# Designing a minibinder for Halococcus glutamyl-tRNA reductase

The target is glutamyl-tRNA reductase from Halococcus, possibly a single domain of it.

Target sequence: MDPGPSRERAIEHIHAHAERIKQRELETAFTKLGNQGDLTEMQREIIADMADTLITELVAPPTQSLRNARSEDRSDVQTALELFDPDSLSNGE

Starting binder: MSVFDKAKELIEELIDSVDDEDVRKKLREYIKEVEKLEKEYKKAKKKEGLASWYKRAFILKTLFDIVIDALELAKNN

Here is the predicted structure of the unmutated complex.
Amino acid sequence: MDPGPSRERAIEHIHAHAERIKQRELETAFTKLGNQGDLTEMQREIIADMADTLITELVAPPTQSLRNARSEDRSDVQTALELFDPDSLSNGE
Amino acid sequence: MSVFDKAKELIEELIDSVDDEDVRKKLREYIKEVEKLEKEYKKAKKKEGLASWYKRAFILKTLFDIVIDALELAKNN
């Protein structure tokens, strides 16, 4: 069943939000490390892979639920994304 | 190869590069934590629902933080 353009836009919003959280977490991590030049290529690749895996887990249930027309799961996505960005609900995006 | 396996390999290389035995001991403790997280992740992944999803996300976030902490620890030694 195809839920139409508005659900597709909601899925895009979830993925865009998850991508912003990923970038924020990577920036925070590299700030803690002080200088990315100290990291080997392998270390940077592992860090990026871990961030990608986390984002994939975060978006998979709400994406599937939106395709199945379950509106409750949008609220659940917002709650999960707060794990990485506690100010996300208050930013008014 | 899972992100848990990759994290362990990264930390094992840090152990080989660090001269301080107290730091190596702490890095070995991080490896044990990663192994525990992997077991909990696999267990959580067998279940469905919101609680399982939160737990899996929390485990992955914790893994990420452990790897960053290990890198920071090794950098200072």

All structures and outcomes here are computed, not measured, with each effect resting on a model's assessment of the predicted interface.

## Round 1

Would the binder replacements K6->F, Y41->W and F64->Y strengthen its grip on the target? No, the predicted grip is far weaker than the starting design's.

Binder position 6 loses its salt bridge to target D49, and position 41 its hydrogen bond to target E57. Binder Y64 brings a hydroxyl into the largely nonpolar patch around target A29 and I47. Any of these could be costly.

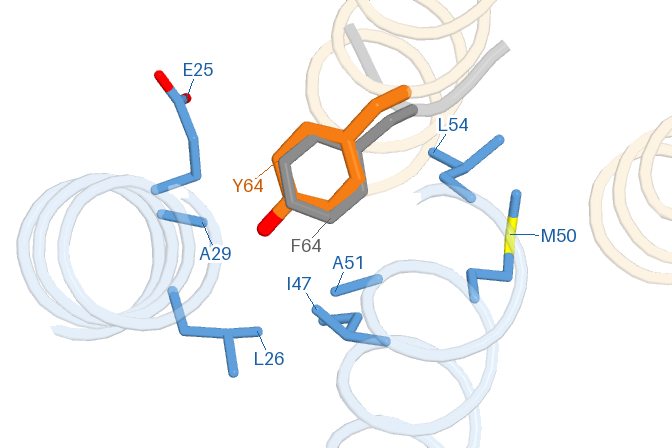
F64->Y near target A29, I47 and M50, with the old side chain gray, the new one orange and target residues blue. Only one of the repeated predictions is pictured each time, with dashes for its possible hydrogen bonds; the discussion ignores those that don't recur across predictions.

## Round 2

Would a variant with L50->D, R56->Y and D69->P outcompete the running best? No, it is predicted to lose.

The binder gives up two salt bridges, R56 to target E57 and D69 to target K32, although its new Y56 meets target P61. Binder position 50 leaves target D76, which an aspartate would tend to repel. Proline may also distort the binder's third helix.

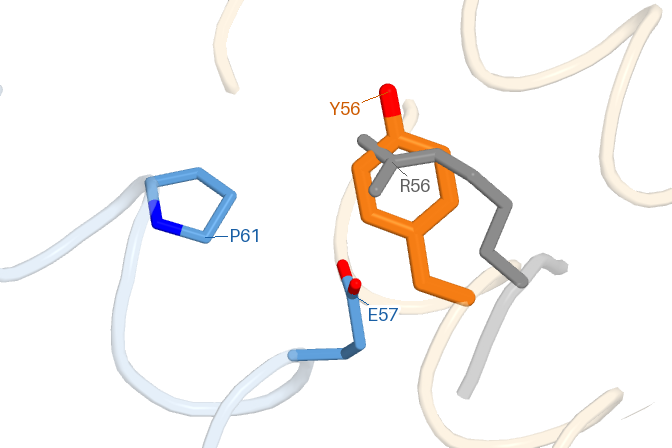
R56->Y with target E57 and P61.

## Round 3

Compared with the running best, does the version with W53->E, R56->K and L71->F bind better? No, predicted binding declines sharply.

Binder W53 lies against target L58, P61, D76, V77 and A80, whereas glutamate reaches only P61. Binder K56 fails to keep the salt bridge to target E57, while F71 retains leucine's partners. Losing the large ring is a likely contributor.

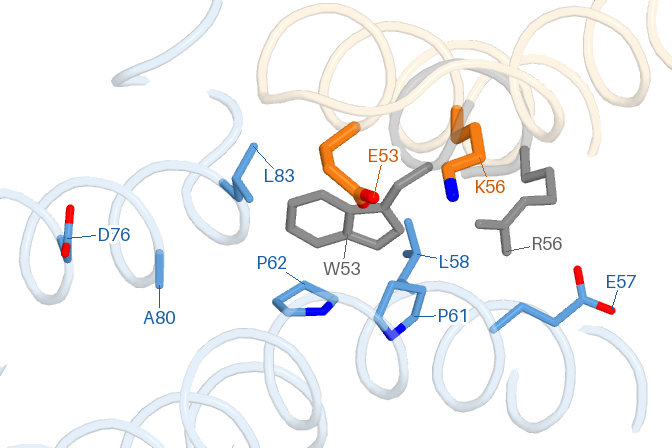
W53->E and R56->K near target E57, L58, P61 and A80.

## Round 4

Would E13->N, R56->A and L71->F tighten the binder's hold? No, the modelled hold weakens.

Binder position 13 lets go of target M42, and A56 has no charge to pair with target E57. Binder F71 again meets target L33, L39, Q43 and I47, so the larger ring finds no new partners.

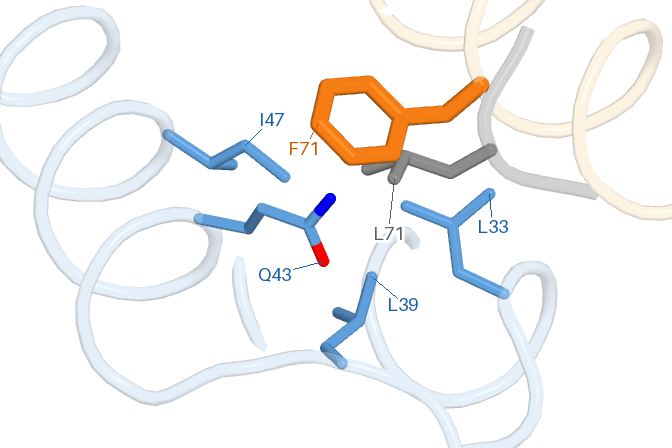
L71->F among target L33, L39, Q43 and I47.

## Round 5

Would a variant with G49->P and W53->Y beat the running best for the target? Plausibly not; the predictions are evenly matched.

Binder loop position 49 stays clear of the target either way. Binder Y53 still touches target P61 and D76 and hydrogen-bonds to the backbone of V77, suggesting that a smaller aromatic ring can serve. Neither replacement is kept.

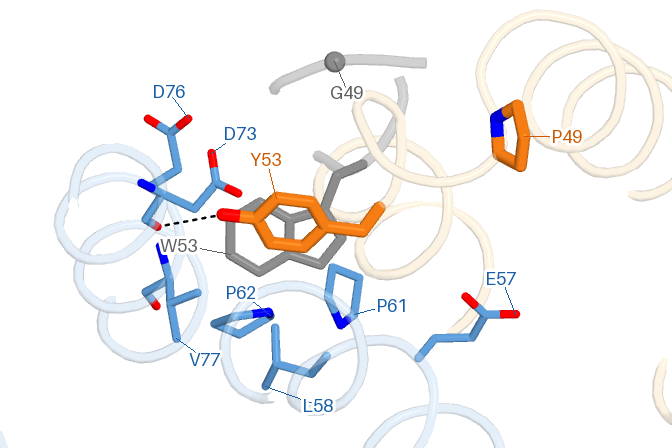
W53->Y and G49->P near target P61, D76 and V77.

## Round 6

Does binding improve on the running best with Y41->R, K45->R and K61->I? No, computed binding declines.

Binder R41 turns a hydrogen bond with target E57 into a salt bridge, while position 45 remains out of contact. Binder I61 touches target L54 but gives up lysine's salt bridge to E25 and contact with F84, which may outweigh the gain.

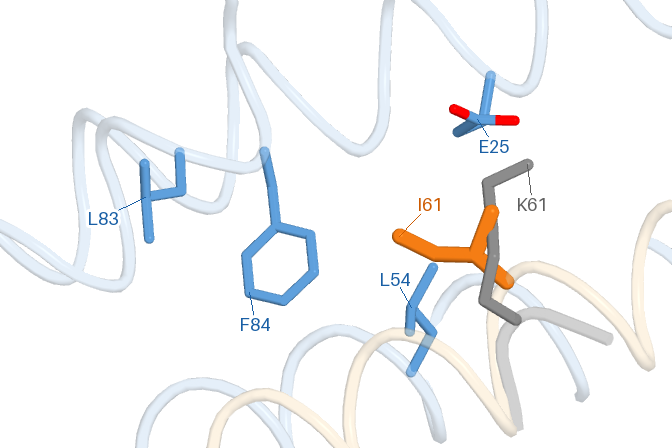
K61->I with target E25, L54 and F84.

## Round 7

Would V23->A, K61->R and I68->T strengthen the grip? No, it is predicted to loosen.

Binder position 23, in the second helix, has no target partner. Binder R61 reaches target L54 and the backbone of F84 but loses the E25 salt bridge. Binder T68, smaller and more polar than isoleucine, only grazes target A29 and L33 and leaves I47.

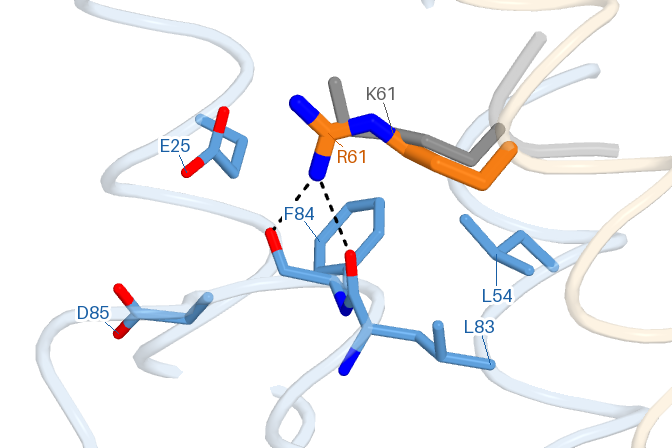
K61->R with target E25, L54 and F84.

## Round 8

Would a variant with V3->E, G49->P and W53->Y outcompete the running best? Yes, it is predicted to win, and it becomes the running best.

The binder settles into a different position. Its Y53 now lies against target I14, H17 and L58, hydrogen-bonding to H17 and the backbone of I14 and A18. Its P49 meets target P61 and P62, and L50 gains target P62 and L66. In the first helix, binder E3 hydrogen-bonds to target T53, despite sitting near the like-charged D49.

Only V3->E separates this variant from round 5, so it makes the difference in this background, perhaps by favoring the new placement. Its effect alone is untested.

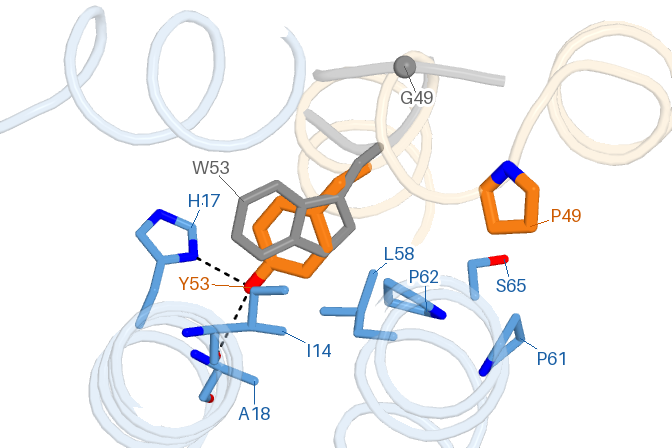
W53->Y and G49->P near target I14, H17, P61 and P62, with the old binder overlaid on the new pose.

## Round 9

Against the new running best, does the version with L50->A and E72->Y bind better? No, expected binding falls.

Binder L50 covers target P62, S65 and L66, none of which alanine reaches. The binder moves, and its P49 leaves both target prolines. Binder position 72 touches target K32 either way, so the missing leucine seems the likelier cause.

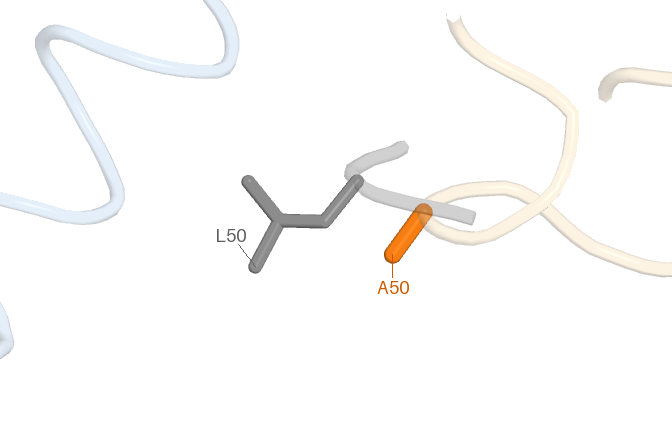
L50->A with the old binder overlaid on the new pose and no target residue near enough to draw.

## Round 10

Would E48->Y, P49->M and L60->W give a firmer grip? No, the predicted grip weakens.

The binder's loop loses the hydrogen bond from E48 to target S65, and M49 keeps target P61 but not P62. Bulky binder W60 trades target E57 and L58 for M50, T53 and L54. Its new contacts may not make up for a looser loop.

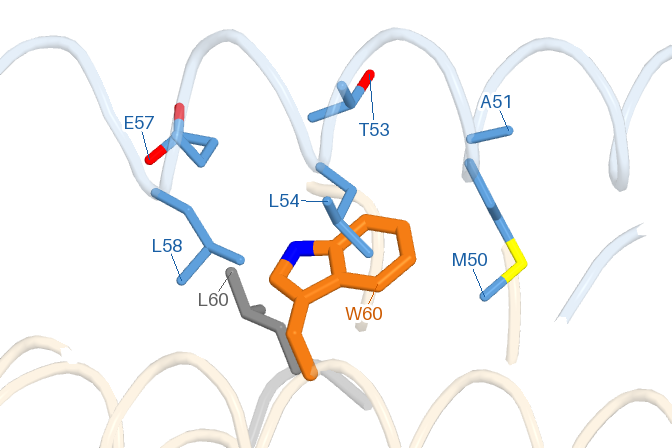
L60->W with target M50, T53, L54, E57 and L58.

## Round 11

Would a variant with P49->H and F64->M outdo the running best? No, the model expects it to lose.

Binder H49 leaves the target's proline pair as the binder repositions. Binder F64 spans target E25, I47, M50 and A51, but methionine retains only A51. A flexible chain probably fills this site less well than a broad ring.

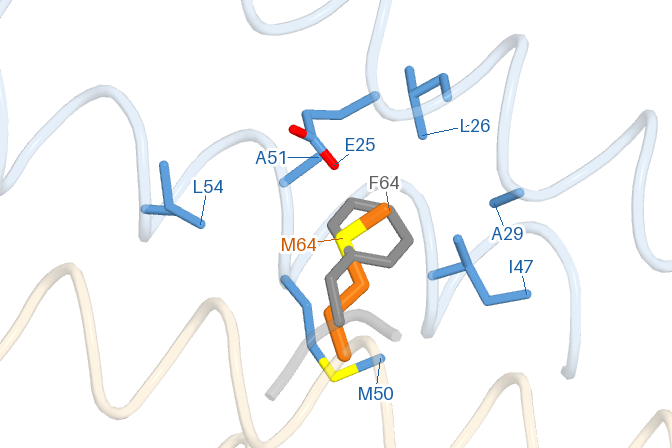
F64->M near target E25, I47, M50 and A51.

## Round 12

Compared with the running best, is binding improved by L71->M and K75->Q? Yes, predicted binding improves, and both replacements join the running best.

Near the end of the third helix, binder M71 keeps target L33 and exchanges Q43 for the nonpolar I46 and I47. Binder Q75 keeps a hydrogen bond to the backbone of target L33, loses the one to D38, and adds one to Q43. The pair seems to match nonpolar and polar partners better, though neither is tested alone.

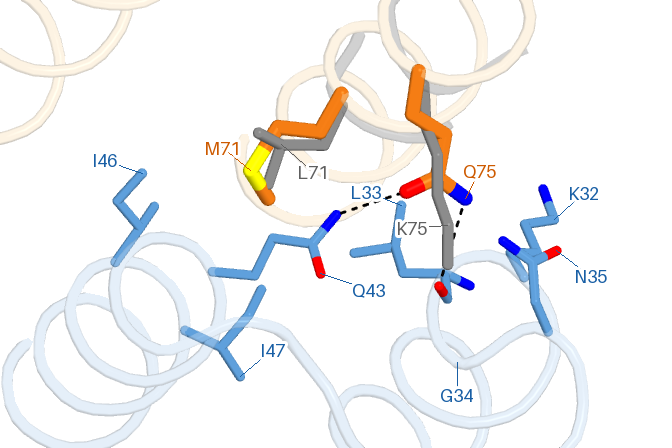
K75->Q and L71->M with target L33, Q43, I46 and I47.

## Round 13

Would K61->R and I68->T strengthen the binder's hold? No, the modelled hold is much weaker.

Binder R61 keeps the salt bridge to target E25 but approaches the positively charged target R24. Binder T68 still touches target A29, K32 and L33, with less nonpolar surface to offer. The binder's K6 and L10 also lose target D49 and I46, respectively.

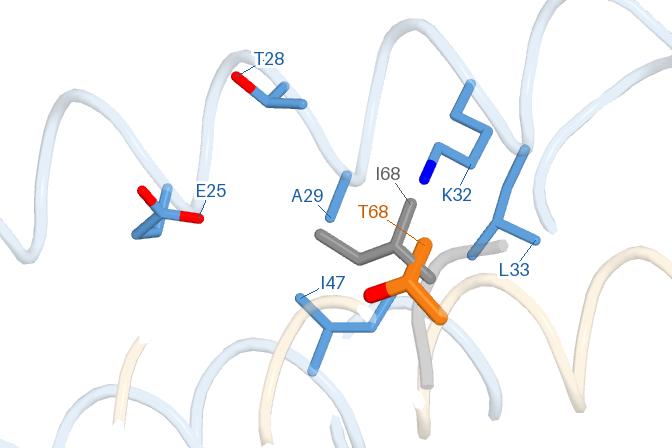
I68->T with target A29, K32 and L33.

## Round 14

Would a variant with I68->T and M71->L outcompete the running best? No, it is predicted to fall behind.

Binder position 68 loses target K32, and restoring leucine at position 71 gives up target I46. Both replacements appear to thin the cover around target L33. All three variants with T68 have fared worse, though always alongside other changes.

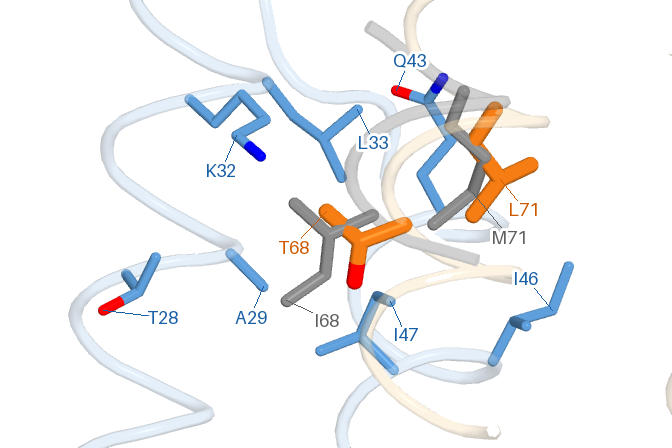
I68->T and M71->L near target K32, L33, I46 and I47.

## Round 15

Does the version with D20->S and K61->R bind better than the running best? No, computed binding drops steeply.

Binder loop position 20 has no target contact before or after. Binder R61 keeps the salt bridge to target E25 but leaves I21, and binder Y53 loses target I14. Arginine may fit less well than lysine despite its matching charge, though an indirect effect of serine remains possible.

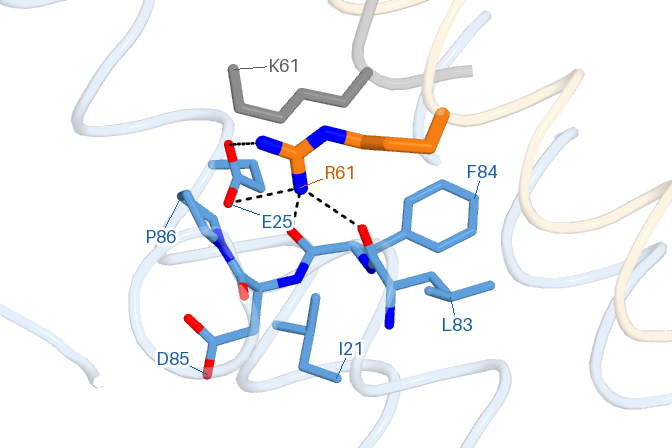
K61->R with target I21, E25 and F84.

## Round 16

Would L10->F, E48->D and L63->Y strengthen the grip? No, the expected grip is weaker.

Binder position 10 loses target I46, and D48, a carbon shorter than glutamate, no longer hydrogen-bonds to target S65. Binder position 63 swaps target M50 for L54. The larger rings may suit these sites less well than leucine.

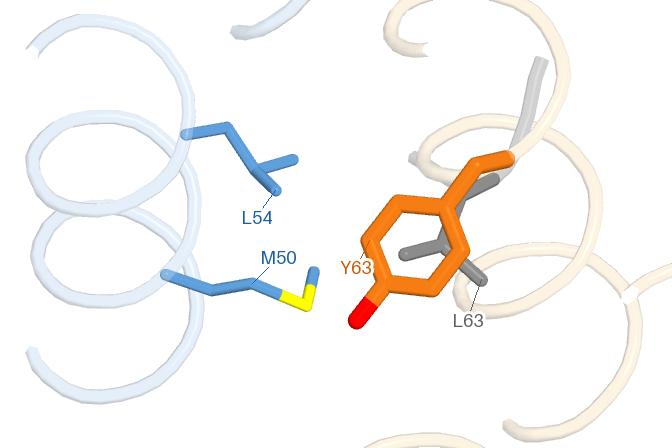
L63->Y with target M50 and L54.

## Round 17

Would a variant with K61->R and F64->I beat the running best? No, it is predicted to lose by a wide margin.

Binder R61 again keeps its salt bridge to target E25 while leaving I21. Binder I64 retains target M50 and A51 but loses E25, I47 and L54, suggesting that a nonpolar side chain here also needs phenylalanine's reach.

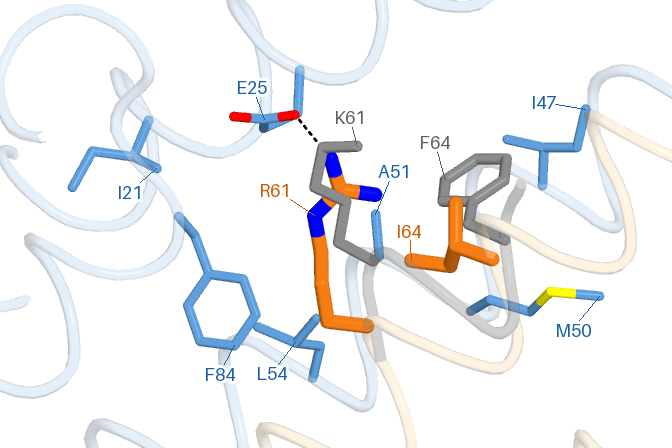
F64->I and K61->R near target I21, E25, I47, M50 and L54.

## The overall best design

The round 12 design is the overall best, carrying V3->E, G49->P, W53->Y, L71->M and K75->Q. Its interface is modelled with confidence, and its predicted binding is far better than the starting design's.

Final binder: MSEFDKAKELIEELIDSVDDEDVRKKLREYIKEVEKLEKEYKKAKKKEPLASYYKRAFILKTLFDIVIDAMELAQNN

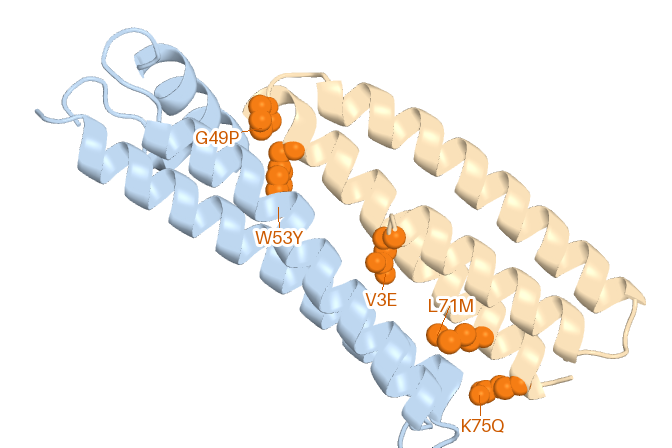
The whole final complex, with the target pale blue, the binder pale orange and side chains that differ from the start as orange spheres.

## What this target wants from a binder

The predictions favor a third helix that lays nonpolar side chains along the target: F64 over target I47, M50, A51 and L54, I68 against target A29 and L33, and M71 against target L33, I46 and I47. Binder L60 and L63 extend this face. At one end, they favor binder P49 and L50 around target P61, P62 and L66, and aromatic Y53 beside target I14 and H17.

Polar partners border this core in the favored design. Binder E3 pairs with target T53, K6 with target D49, Y41 and K45 with target E57, E48 with target S65, K61 with target E25, D69 with target K32, and Q75 with target Q43.

The predictions argue against shrinking binder L50, making position 53 acidic or position 68 polar, and replacing F64 or K61, even with similar residues. Because these replacements came in groups, each warning is an inference.